Scientist: The site on this MerR family transcriptional regulator from an unclassified Actinobaculum mixes greasy helical surfaces with charged side chains. How does a minibinder cover the first while satisfying the second?

Target: MEIGEFSTQVGLPTSTLHYYERCGLLSPARNKSGHRDYSSQDVAWVQFICRLKATGMPLADIKRYADLRARGDETLAERMAMLHEHRKNVEQEIARWQENLGRLEHKIDHYQKLLKARPSGDHTEGS

Starting binder: SDEEKRRILRRLRRRRRRMKAELDRAIAAAGESEEDEERVFDLAAAYSRYSRAIRDLAAEFFN

Colleague: Mostly with its second helix, helped by the first. Every structure here is computed, and every verdict on binding is a prediction rather than a measurement.

Scientist: Is the design with binder mutations I27W and E38K predicted to bind more strongly?

Colleague: No, far more weakly, with no reliable pose. In the parent sequence, I27 makes a backbone hydrogen bond to target R87, and E38 rests on target F48. Added bulk or reversed charge could be responsible.

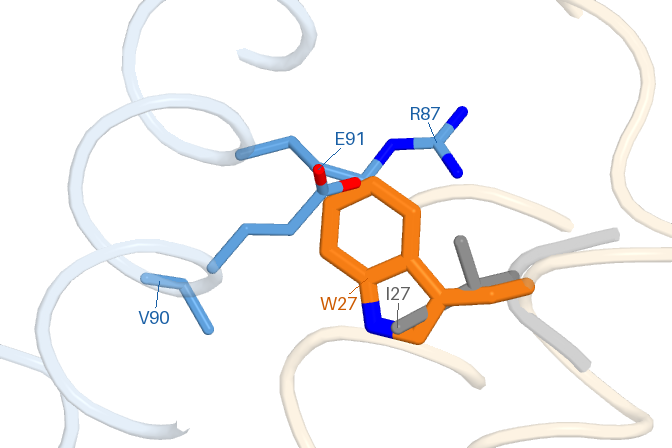
I27W laid onto the earlier pose near target R87, V90 and E91, with the old side chain gray, the new orange and target residues blue. Only one of the repeated predictions is pictured each time, with dashes for its possible hydrogen bonds; some don't hold up in repeat predictions, and the text doesn't count them.

Scientist: Does Y47F leave predicted binding better or worse?

Colleague: Far worse. Y47, on the second helix, touches target I94 and hydrogen-bonds to Q98. Phenylalanine yields no trustworthy pose, suggesting the hydroxyl matters.

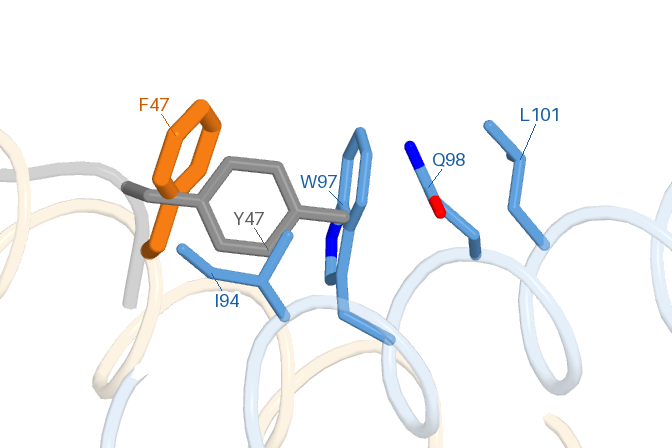
Y47F with target I94, W97, Q98 and L101.

Scientist: Evaluate E37F: better, worse or equivalent?

Colleague: A better predicted binder, and the new parent sequence. E37 lies against target L83 and H84 and forms a salt bridge with R87. Phenylalanine touches all of these and adds M80. Covering this largely nonpolar patch apparently outweighs losing the salt bridge and some hydrogen bonds elsewhere.

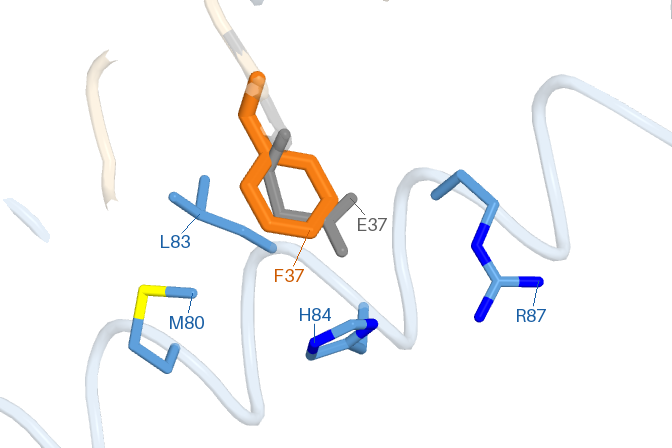
E37F with target M80, L83, H84 and R87.

Scientist: After E32A and A58G, does the modelled binder attach better?

Colleague: No, less well. Loop residue E32 grazes target M80, and A58 sits against target L104; neither replacement keeps a steady contact. Glycine may also loosen the helix, though the mutations' effects can't be separated.

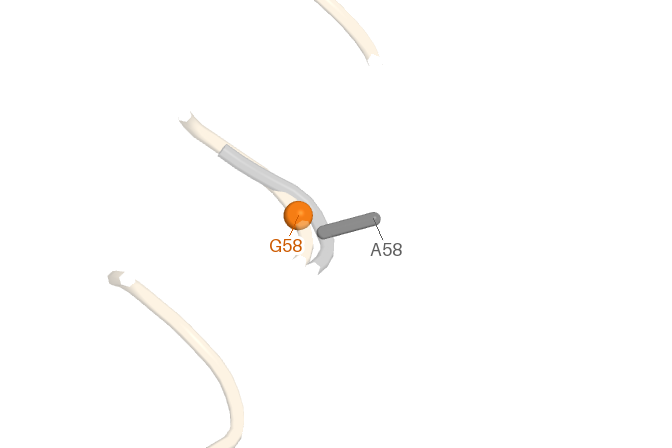
A58G, with the old binder laid onto the new pose and no target residue close enough to draw.

Scientist: Tell me if G31K compromises predicted binding.

Colleague: Yes, severely, leaving no dependable pose. G31 only brushes target M80 and H84, so contacts explain little. Perhaps the loop needs glycine's flexibility.

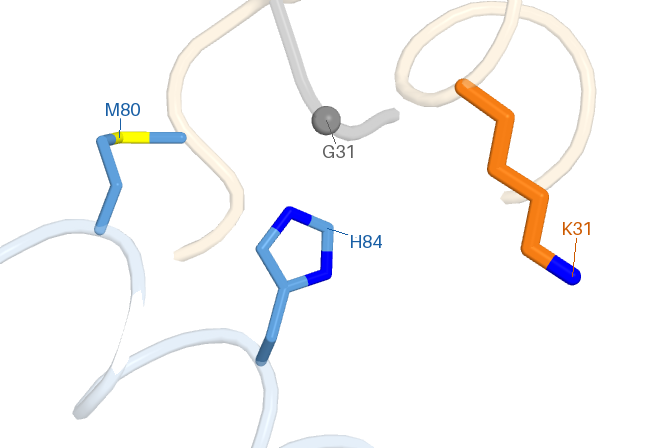
G31K laid onto the earlier pose near target M80 and H84.

Scientist: Would L23W be worth keeping?

Colleague: No, predicted binding declines sharply. L23, on the first helix, leans on target I94. Tryptophan has no convincing pose, possibly because its rings don't fit there.

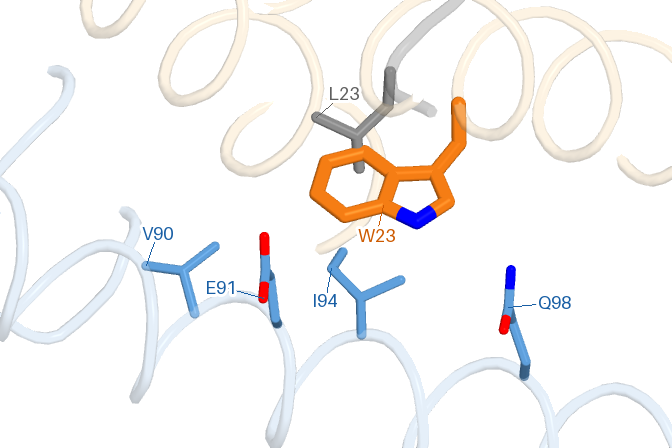
L23W with target V90, E91, I94 and Q98.

Scientist: Is E34Y expected to be a stronger binder?

Colleague: No, a much weaker one. E34 hydrogen-bonds to target Y65 and pairs with R79. Tyrosine instead meets target A60 and K63 in a different pose, so the carboxylate probably helps position the binder.

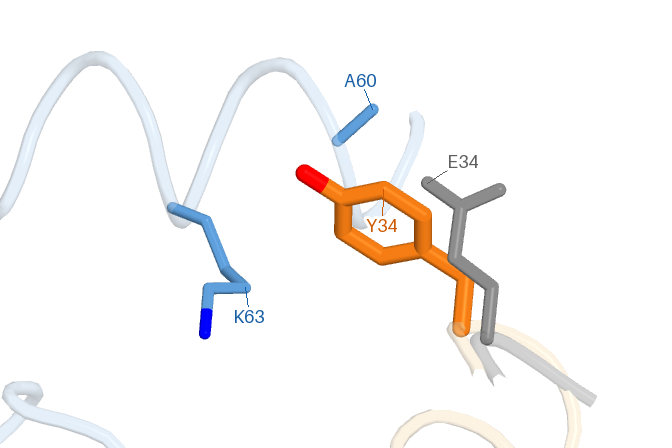
E34Y with target A60 and K63, the old binder laid onto the new pose.

Scientist: Does R52L make computed binding better or worse?

Colleague: Worse. Binder R52 lies against target W97, whereas leucine ends up by target V10 and G11 in another pose. Arginine's long, flat-tipped side chain may suit the aromatic ring better.

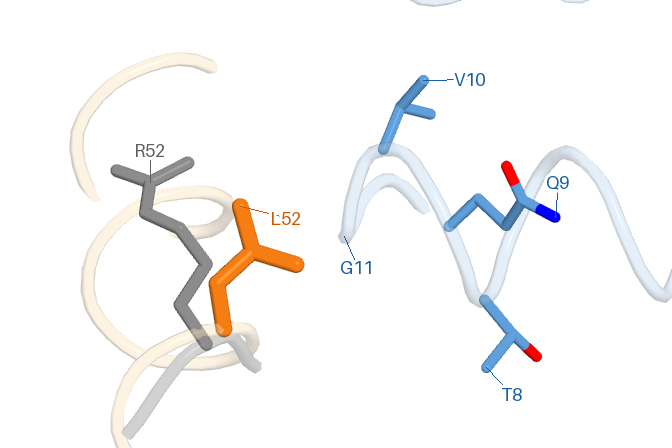
R52L with target T8, Q9, V10 and G11, the old binder laid onto the new pose.

Scientist: How do you rate A44L?

Colleague: A far worse predicted binder, with an uncertain pose. A44 just skims target T55, V90 and I94, and that gap may be too tight for leucine.

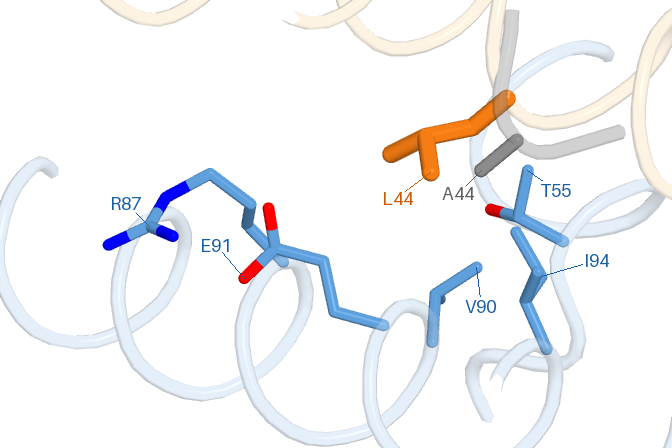
A44L with target T55, R87, V90, E91 and I94.

Scientist: With E38D and E60S, is the binder expected to attach better?

Colleague: Yes, and both enter the parent sequence. The shorter D38 retains the contact with target F48 and adds a salt bridge to R51. Binder E32 gains a hydrogen bond to target H84, and binder E34 a salt bridge to target R69. Position 60 has no steady contact either way, so D38 is the likelier cause, but it isn't tested alone.

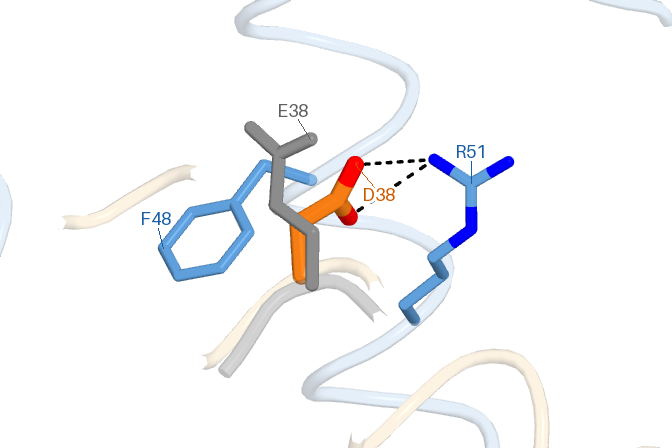
E38D with target F48 and R51.

Scientist: Does V40L compromise modelled binding?

Colleague: No, it stays about the same, and the parent sequence keeps valine. Leucine presses on target R87, which valine scarcely reaches, but binder E34 loses packing on target Y65 and its salt bridge to R79. These changes may cancel.

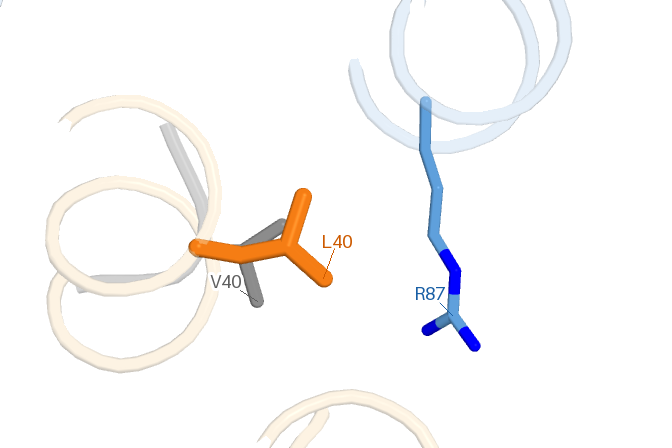
V40L with target R87.

Scientist: If F41Y were adopted, would it be worth keeping?

Colleague: No, predicted binding falls steeply and no clear pose emerges. F41 nestles among target L52, H86, R87 and V90, where a hydroxyl may lack room or a partner.

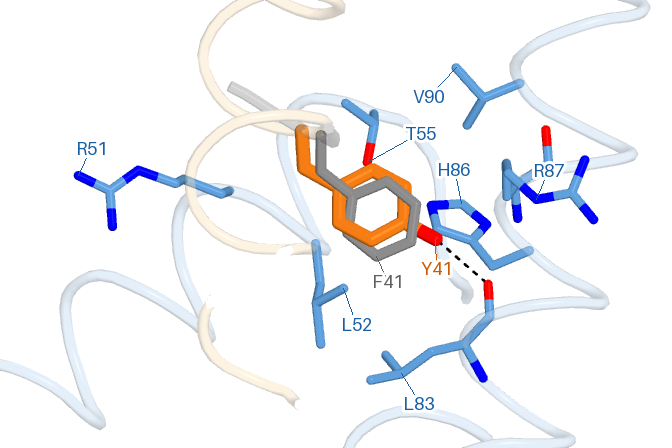
F41Y with target R51, L52, T55, L83, H86, R87 and V90.

Scientist: Do E34L and F41V give a stronger predicted binder?

Colleague: No, a far weaker one, without a reliable pose. Leucine cannot reproduce E34's polar bonds to target Y65, R69 and R79, and valine offers less to fill F41's pocket. Either loss might suffice.

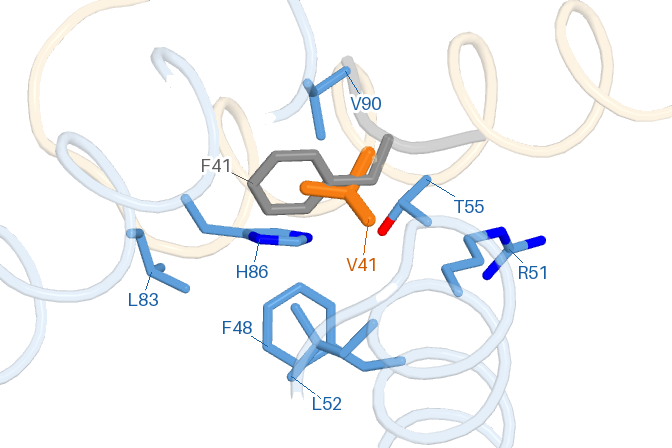
F41V laid onto the earlier pose near target F48, R51, L52, T55, L83, H86 and V90.

Scientist: Is predicted binding better or worse with F37E?

Colleague: Much worse. The ring leaves target M80, L83 and H84, and the restored glutamate pairs with target K63 in a different pose. This supports a nonpolar side chain here.

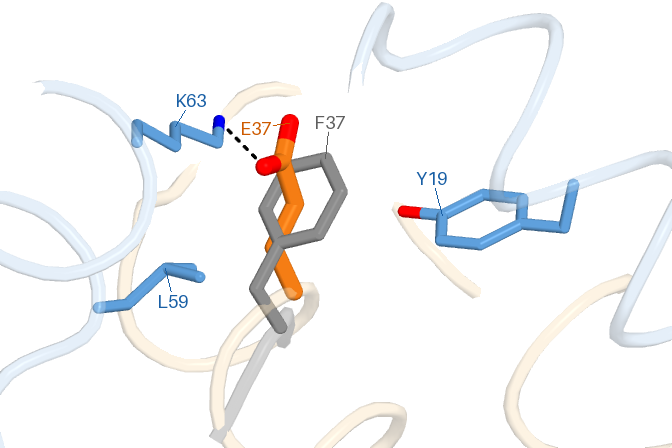
F37E with target Y19, L59 and K63, the old binder laid onto the new pose.

Scientist: Evaluate S48L for me.

Colleague: A better binder by prediction, so it joins the parent sequence. Serine hardly reaches target W97, while leucine packs against T55, E93 and W97. Filling that space seems to outweigh losing binder E34's salt bridge to target R79 and binder F41's contact with target V90.

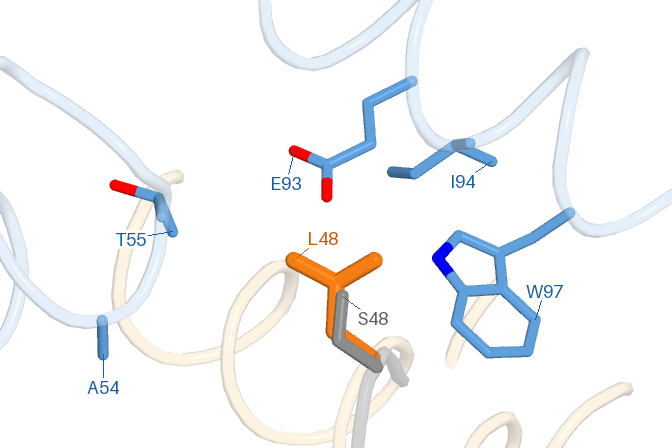
S48L with target A54, T55, E93, I94 and W97.

Scientist: After F41E and A44D, does the modelled binder attach better?

Colleague: No, far less well, and the pose changes. E41 trades the pocket around target L52 and L83 for A60 and a salt bridge with K63. D44 moves from near target V90 and I94 to hydrogen-bond with L59's backbone. Burying acids in the original site is probably too costly, though neither mutation is isolated.

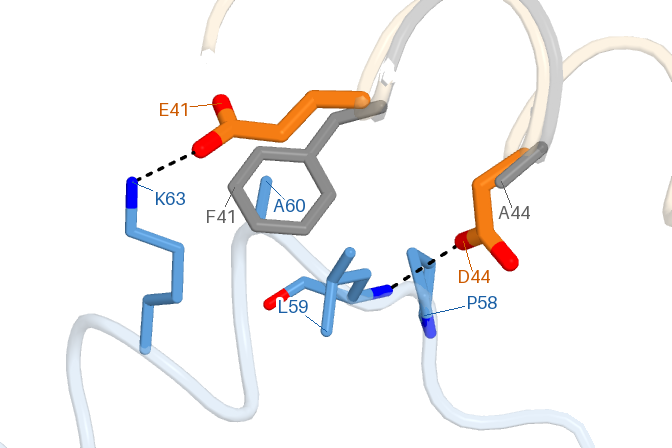
F41E and A44D with target P58, L59, A60 and K63, the old binder laid onto the new pose.

Scientist: Which design is best overall?

Colleague: The one carrying E37F, E38D, S48L and E60S, predicted to bind far better than the start, with a confidently modelled interface.

Final binder: SDEEKRRILRRLRRRRRRMKAELDRAIAAAGESEEDFDRVFDLAAAYLRYSRAIRDLAASFFN

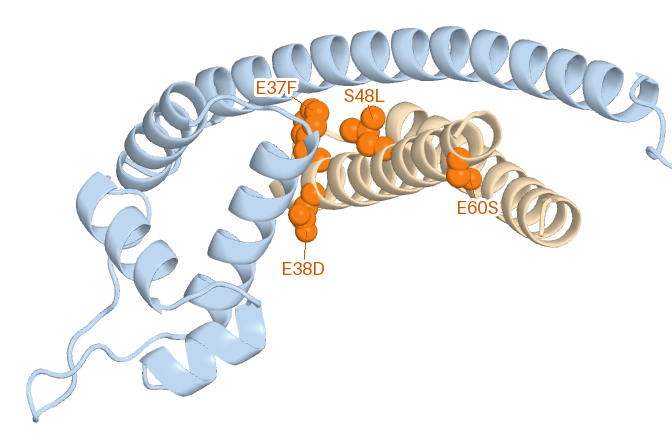
The final complex, target pale blue and binder pale orange, with side chains that differ from the start as orange spheres.

Scientist: So what does this target want from a binder?

Colleague: The predictions favor a nonpolar core along the second helix: phenylalanine at 37 against target M80, L83 and H84, phenylalanine at 41 by target L52 and H86, and leucine at 48 on target W97. Beside that core, they favor acids, with binder E34 meeting target Y65 and R69, and binder D38 and D42 meeting target R51. Binder Y47 rests on target I94 and binder R52 on target W97, while binder A58 and F62 extend the interface to target I108.

They disfavor enlarging binder L23, G31 or A44, removing the acid at 34, putting an acid at 37, or replacing F41 or R52. Hydroxyls need care too: the predictions favor keeping the one at 47 and leaving 41 without one.